User: A lone phenylalanine among isoleucines and acidic side chains marks this site on a MORN repeat variant from Sphingobacteriaceae. The binder is a nanobody, and both chains are numbered sequentially, without antibody numbering.

Target: MKNIFTKSFSRAGISLLFLLSLSIQANAQRFRGKIEYYSSVFPSEDGKIKSINGTRIEYYNSVFKSEDGKVKTIGDKRVEYYNSVFPSENGKIKSIGDIKIEYYNSVFKSEDGKIKSIGNIKFEYNNTGSQKSDGKIKSIVNENEDRESEDALDTYYFIEKLNCQ

Starting nanobody: QVQLQESGGGLVQPGGSLRLSCAASGTTSFGFLVGWYRQAPGKERELVASINLINRTYYAESVEGRFTISRDNVKNTLYLQMNSLKPEDTAMYYCRDVVSGSWGQGTQVTVSS

The two are predicted to dock like this:
């Protein structure tokens, strides 16, 4: 999958499938539209996404290393983060506004630390022992509407992008 | 619980325009992933247009260029501007907040000469 947008979690299990550059093209272009970046004297935001299609993104500027540079708001919605003993979710986005994001805490590496749900939309991953498809999204559970699955996937990759900045 | 109320439907002649509104309550997350669906008599419900948190929009091929989805986050309201209406656009139109799974009750649009 060539991408775009795809973000990176930290190597310690926040990352998801960030691999495949930008392509471009349908998959790499999950962030299609006008993207603007900060050019700032403050390291906490310099080089990070300032807006996407007019939706502004703001970052914490904090003396506390654990929160400095993390996304603070997306448009008018506040972003909160897990503070957890479980590495699978610690430091990752917990909520955007009143929509909660949950992550798998699993013995299976193919799903551990990956997004489990965004509100009522649930994500399931291949975990069959096959290296080629393991860790890729198997299904999106939201009334089984194909178009809603494509929109949900845009949201999924956007959140993954933010978790990796 | 998110509650959605549509308005703005009605009877209009071919070539006319209507603007649908959907007011949301019970959430601060409205506009995260929201859309308009329609269901014509004897047909399956279909997505007409959607807009997400980062203002990315989608339109069904049958309405692209004629319909415009937008939202007002201050009023917690989703809009559908429908121009150049055709008899084939006759349907019950529903607002949906995809992430919460909520649907509105629907508003009827009838395009007839």
């Amino acid at each position: 999958m060539k991408n775009i947008f795809t973000k990176s979690f930290s190597r310690a299990g926040i990352s998801l499938l960030f691999l495949l550059s930008l392509s471009i093209q349908a998959n790499a272009q999950r962030f299609r539209g006008k993207i603007e970046y900060y050019s700032s004297v403050f390291p906490s935001e310099d080089g990070k996404i300032k807006s996407i299609n007019g939706t502004r993104i703001e970052y914490y500027n904090s003396v506390f290393k654990s929160e400095d540079g993390k996304v603070k708001t997306i448009g008018d919605k506040r972003v909160e983060y897990y503070n957890s003993v479980f590495p699978s979710e610690n430091g990752k986005i917990k909520s955007i506004g009143d929509i909660k994001i949950e992550y798998y805490n699993s013995v299976f590496k193919s799903e551990d630390g990956k997004i489990k749900s965004i509100g009522n939309i649930k994500f399931e991953y291949n975990n069959t022992g096959s290296q080629k498809s393991d860790g890729k999204i198997k299904s999106i559970v939201n009334e089984n509407e194909d178009r809603e699955s494509e929109d949900a996937l845009d949201t999924y990759y956007f959140i993954e992008k933010l978790n990796c900045q | 619980q998110v509650q959605l109320q549509e308005s703005g439907g009605g009877l209009v002649q071919p070539g006319g325009s209507l603007r649908l509104s959907c007011a949301a309550s019970g959430t601060t997350s409205f506009g995260f992933l929201v859309g308009w669906y329609r269901q014509a008599p004897g047909k399956e419900r279909e997505l007409v247009a959607s807009i997400n948190l980062i203002n990315r929009t989608y339109y069904a091929e049958s309405v692209e260029g004629r319909f415009t989805i937008s939202r007002d986050n201050v009023k917690n309201t989703l809009y559908l501007q429908m121009n150049s209406l055709k008899p084939e656009d006759t349907a019950m139109y529903y607002c949906r907040d995809v992430v919460s799974g909520s649907w509105g009750q629907g508003t009827q649009v009838t395009v007839s000469s």

What kind of evidence do we have?

Model: Every structure and binding outcome here is a computed prediction, with no assay behind it. Each mutant is made from the current lead, initially the starting nanobody, and compared with it.

User: Binder L53 in CDR2 rests against target I74, K77 and F158, and its backbone hydrogen-bonds to target T55. What happens to binding in the L53→S mutant?

Model: It likely goes down. Serine hydrogen-bonds to target T155 but gives up leucine's contacts, probably a poor trade on this largely nonpolar patch.

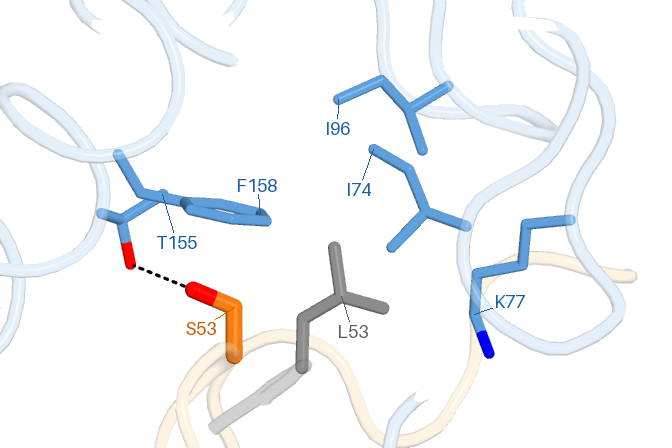
L53→S near target I74, K77, I96, T155 and F158, with the old side chain gray, the new one orange and target residues blue. Here and below, any dashes link polar atoms that lie close in one sampled model; only those that persist from model to model count as bonds in the text.

User: Binder S50 in CDR2 hydrogen-bonds to target D151. If we introduce S50→G, should we expect improvement?

Model: No, expect no meaningful change. Glycine makes no lasting contact, which suggests this hydrogen bond contributes little. The current lead stays.

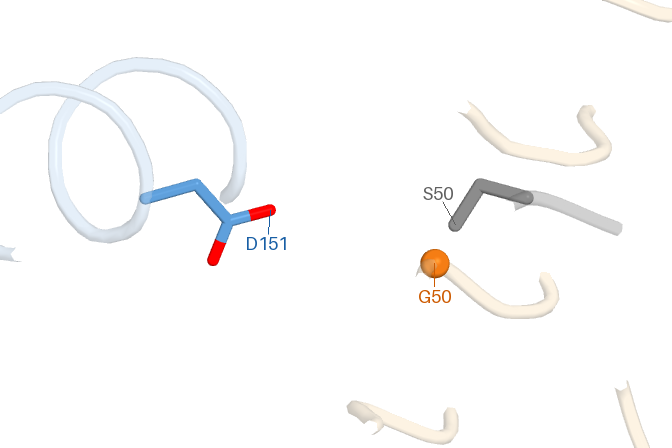
S50→G beside target D151.

User: Binder N55 in CDR2 hydrogen-bonds to the backbone of target N53, while binder R96 in CDR3 forms salt bridges with target E143 and E148. Does the nanobody bind better with N55→K and R96→N?

Model: No, it is predicted to bind far worse. The mutant has no reliably modelled pose. Losing the salt bridges could matter, but neither substitution can be blamed individually.

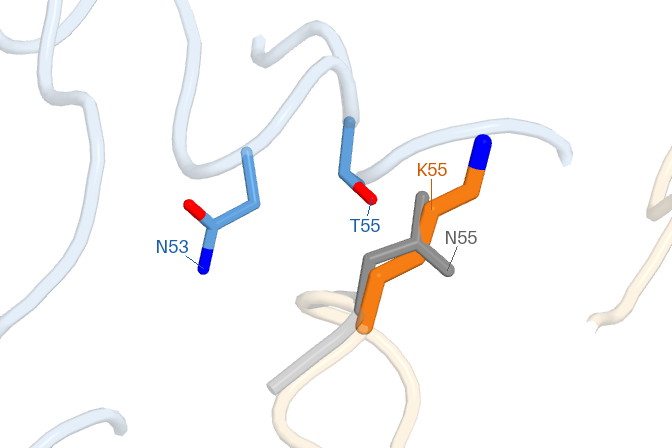
N55→K with target N53 and T55.

User: Binder L33 in CDR1 touches target D151. Binder V99 in CDR3 lies against target I99 and pairs backbones with target N120. Do L33→K and V99→T push affinity up or down?

Model: Down, by prediction. The pose is too uncertain for its contacts to explain the decline or separate the substitutions.

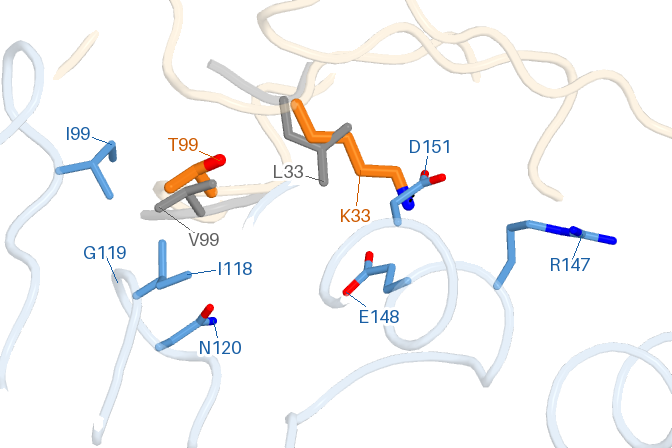
V99→T and L33→K with target I99, N120, E148 and D151.

User: Binder F30 in CDR1 grazes target K77, and the backbone of binder S100 in CDR3 hydrogen-bonds to target N120. Do F30→Q and S100→Q compromise recognition?

Model: No, predicted recognition is unaffected. Binder Q30 makes a backbone hydrogen bond to target K77, while binder Q100 keeps its backbone bond and reaches target I99. These additions seem to count for little, and neither substitution is kept.

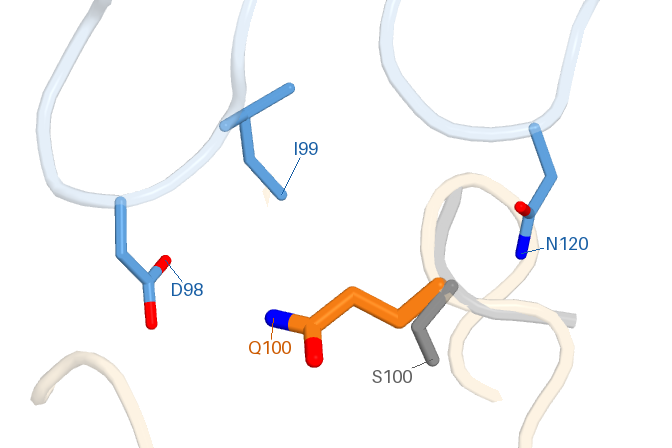
S100→Q near target D98, I99 and N120.

User: Binder F32 in CDR1 sits against target I96, I99, I118 and T155, and binder V98 in CDR3 touches target E148. Does the mutant with F32→L and V98→R gain or lose affinity?

Model: It gains predicted affinity and becomes the current lead. Binder L32 contacts target K77 and I99. Binder R98 forms salt bridges with target E148 and D151 and hydrogen-bonds to the E148 backbone. A positive charge plausibly suits this acidic stretch, though the leucine may also contribute.

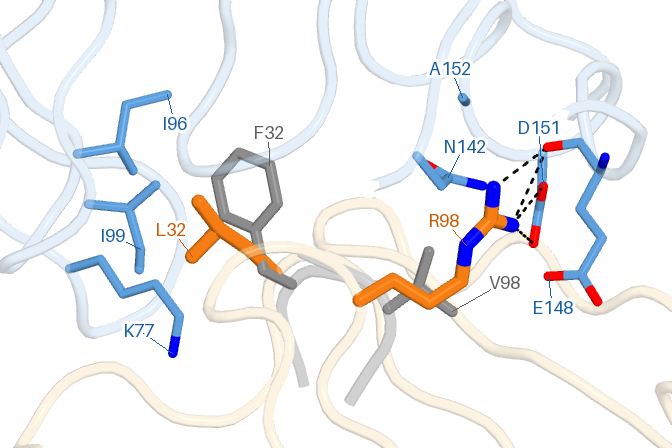
F32→L and V98→R with target K77, I96, I99, E148 and D151.

User: In this lead, binder N55 only brushes target N53 and T55. What happens to binding with N55→Q?

Model: It likely stays put. The longer amide hydrogen-bonds to the backbone of target N53, apparently to little benefit, so asparagine remains.

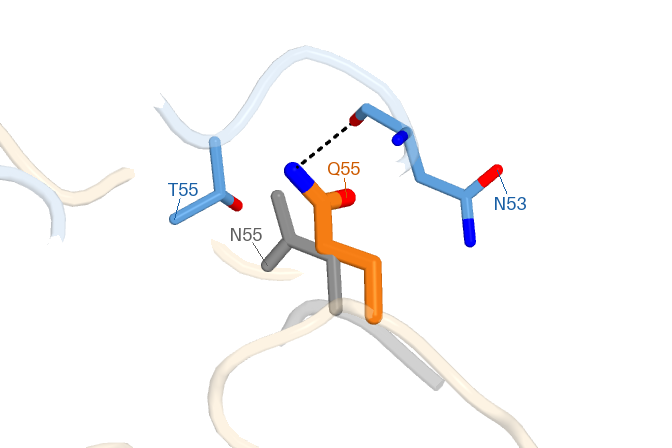
N55→Q beside target N53 and T55.

User: Binder L53 contacts target I74, F158 and T55. Binder R56, also in CDR2, forms a salt bridge with target D154 but lies against the similarly charged target R32. Should we expect improvement from L53→H and R56→T?

Model: No, expect a decline. Histidine retains only target F158, and threonine merely skims target N53. Reduced nonpolar packing, the missing salt bridge or both could be responsible.

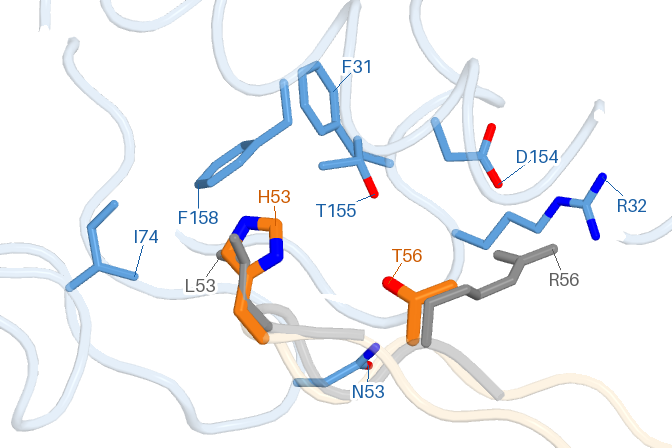
R56→T and L53→H with target R32, N53, I74, D154 and F158.

User: Binder I54 in CDR2 nestles against target I52 and F158. Is binding better with I54→V?

Model: No, it is predicted to be about the same. Valine keeps both partners and adds a backbone hydrogen bond to target N53. Either branched side chain seems adequate, and isoleucine stays.

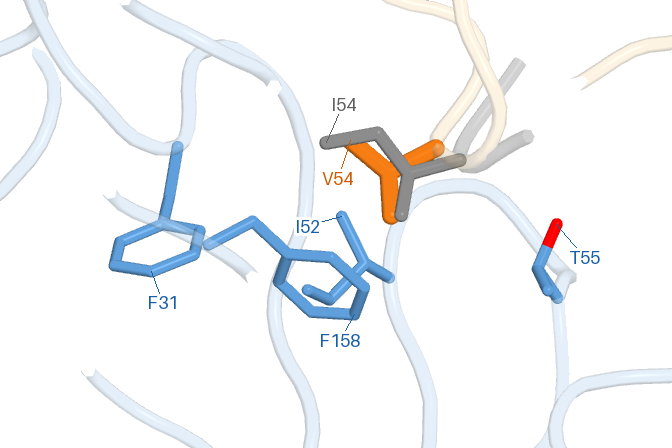
I54→V near target I52, T55 and F158.

User: In CDR1, binder T27 and S29 both hydrogen-bond to target D98, and S29 also touches target I99. Do T27→E and S29→L move affinity up or down?

Model: Down, in the predictions. Glutamate brings a negative charge near target D98, and leucine finds no stable partner. Repulsion and lost hydrogen bonds are both plausible causes.

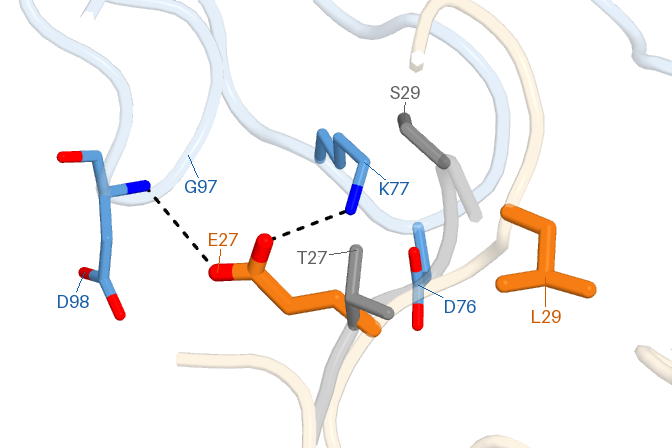
S29→L and T27→E near target D76, K77 and D98, with the old binder laid onto the new pose.

User: Binder L33 contacts target D151 and A152, and binder R56 pairs with target D154. Do L33→Y and R56→L compromise recognition?

Model: Yes, predicted recognition is severely compromised. Tyrosine touches target I121 and D151 and hydrogen-bonds to the backbone of target E148. Leucine lies against target D154 without balancing its charge. That lost salt bridge is a suspect, but so is tyrosine's bulk.

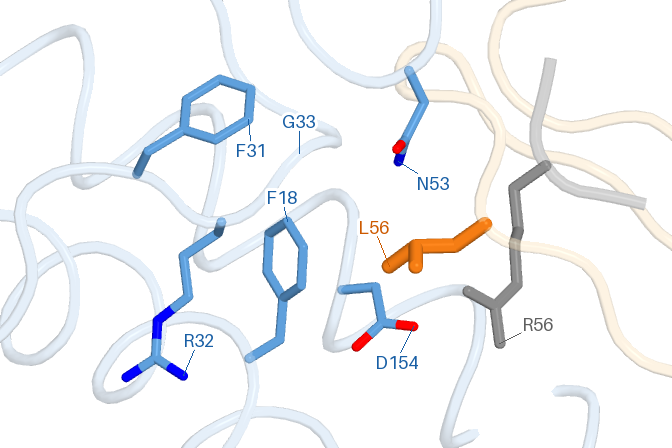
R56→L near target R32, N53 and D154.

User: Take binder S29 alone, with its hydrogen bonds to target D98. Does S29→D gain or lose affinity?

Model: It loses predicted affinity. Aspartate still hydrogen-bonds to the backbone of target D98 and touches target G97, but its charge sits near target D76 and D98, which probably repel it.

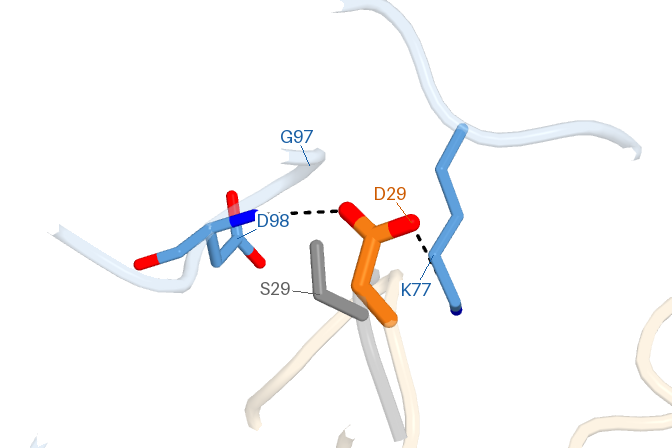
S29→D near target K77, G97 and D98, with the old binder laid onto the new pose.

User: Binder S29 has those same contacts, and binder G101 in CDR3 hardly reaches target N120. What happens to binding with S29→Y and G101→F?

Model: It likely goes down. Phenylalanine settles against target N120 and N142, but tyrosine holds no lasting contact, and binder L32 loses target K77. As with leucine, position 29 may be poorly suited to bulk, although G101→F could share the blame.

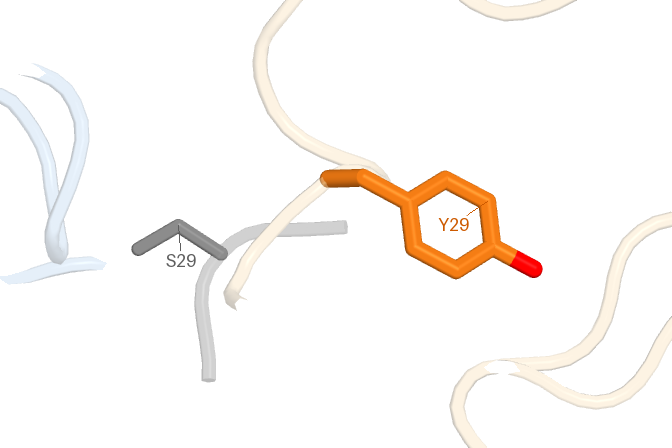
S29→Y with the old binder laid onto the new pose and no target residue close enough to be drawn.

User: Binder Y58 in CDR2 lies against target E150 and D151, and binder S100 has its backbone bond to target N120. Should we expect improvement from Y58→F and S100→K?

Model: Yes, improvement is expected, and both substitutions enter the current lead. Phenylalanine extends its contacts to target D154. Lysine keeps the backbone bond, touches target I99 and forms a salt bridge with target D98, while binder T27 and S29 lose their hydrogen bonds to that aspartate. Glutamine at 100 also reaches I99, so lysine's charge may be the useful difference, but its effect is not isolated.

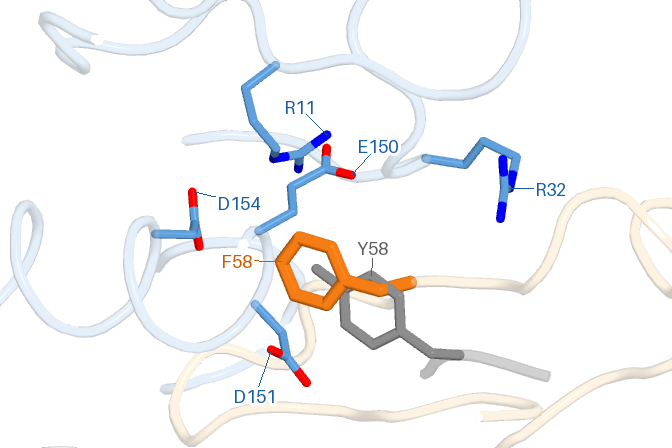
Y58→F near target E150, D151 and D154.

User: The backbone of binder F30 now hydrogen-bonds to target K77. Does the nanobody bind better with F30→P?

Model: No, predicted binding is worse. That bond survives, while binder R98 loses touch with target I121. The contacts offer no clear explanation. Since glutamine appears tolerated here, proline's rigidity may be the problem.

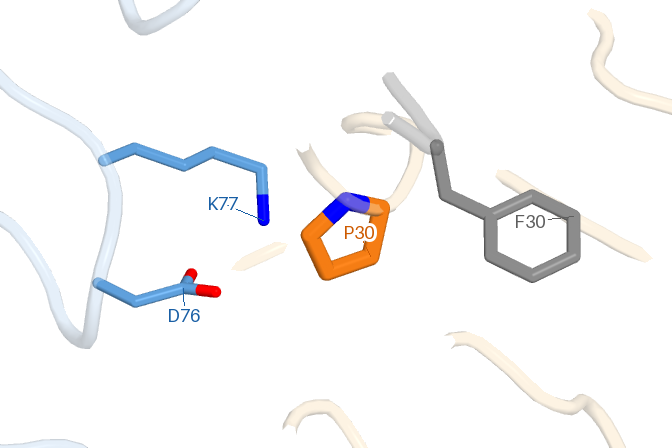
F30→P beside target D76 and K77.

User: Binder V99 rests on target I99 and I118 and pairs backbones with target N120. Does V99→T alone push affinity up or down?

Model: Up, by prediction, making this mutant the current lead. Threonine keeps target I99 and the backbone pairing, and trades target I118 for I121. Its similar shape may allow a better fit, but the contacts leave the gain largely unexplained. The earlier decline with L33→K may therefore reflect the lysine, although that mutant has a different background.

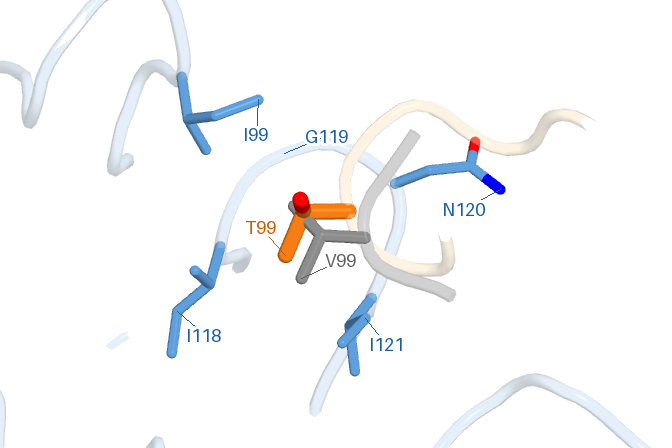
V99→T with target I99, I118, N120 and I121.

User: Binder L33 still sits against target D151 and A152. Does L33→S compromise recognition?

Model: Yes, predicted recognition is compromised. Serine hydrogen-bonds to target D151 but loses target A152, and binder R98 and T99 both lose target I121. Leucine probably fills space and supports neighboring contacts in a way serine cannot.

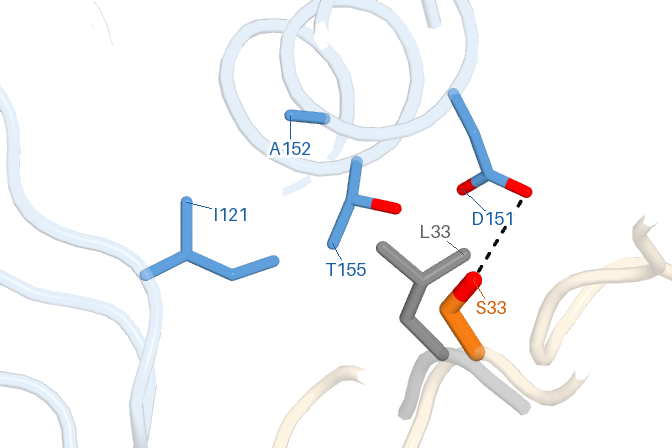
L33→S near target I121, D151, A152 and T155.

User: Which design comes out best overall?

Model: The one carrying F32→L, Y58→F, V98→R, V99→T and S100→K. It is predicted to bind far better than the starting nanobody, with a confidently modelled interface.

Its sequence: QVQLQESGGGLVQPGGSLRLSCAASGTTSFGLLVGWYRQAPGKERELVASINLINRTFYAESVEGRFTISRDNVKNTLYLQMNSLKPEDTAMYYCRDRTKGSWGQGTQVTVSS

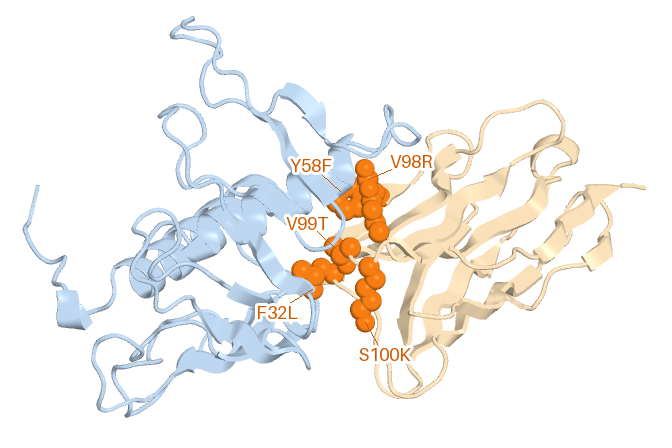
The whole final complex, with the target pale blue, the binder pale orange and side chains that differ from the start as orange spheres.

User: What does this target want from a binder?

Model: The predictions favor nonpolar packing flanked by positive charge. Leucine at binder 53 and isoleucine or valine at 54 cover the patch around target F158. Binder L32 covers target I96 and I99, L33 meets target D151 and A152, and F58 lies along the acidic helix. Threonine is favored at binder 99, touching target I99 and I121 and pairing backbones with target N120.

Binder R56, R98 and K100 meet target D154, D151 and D98, respectively, though the support for each comes from paired substitutions. Binder 50 tolerates glycine, and 55 tolerates glutamine.

The predictions argue against serine at binder 33 or 53, proline at 30, and acidic side chains near target D98. More tentatively, they disfavor bulk at binder 29, lysine or tyrosine at 33, and removing the arginine at 56 or 96. Here, a new hydrogen bond does not appear to repay lost nonpolar packing.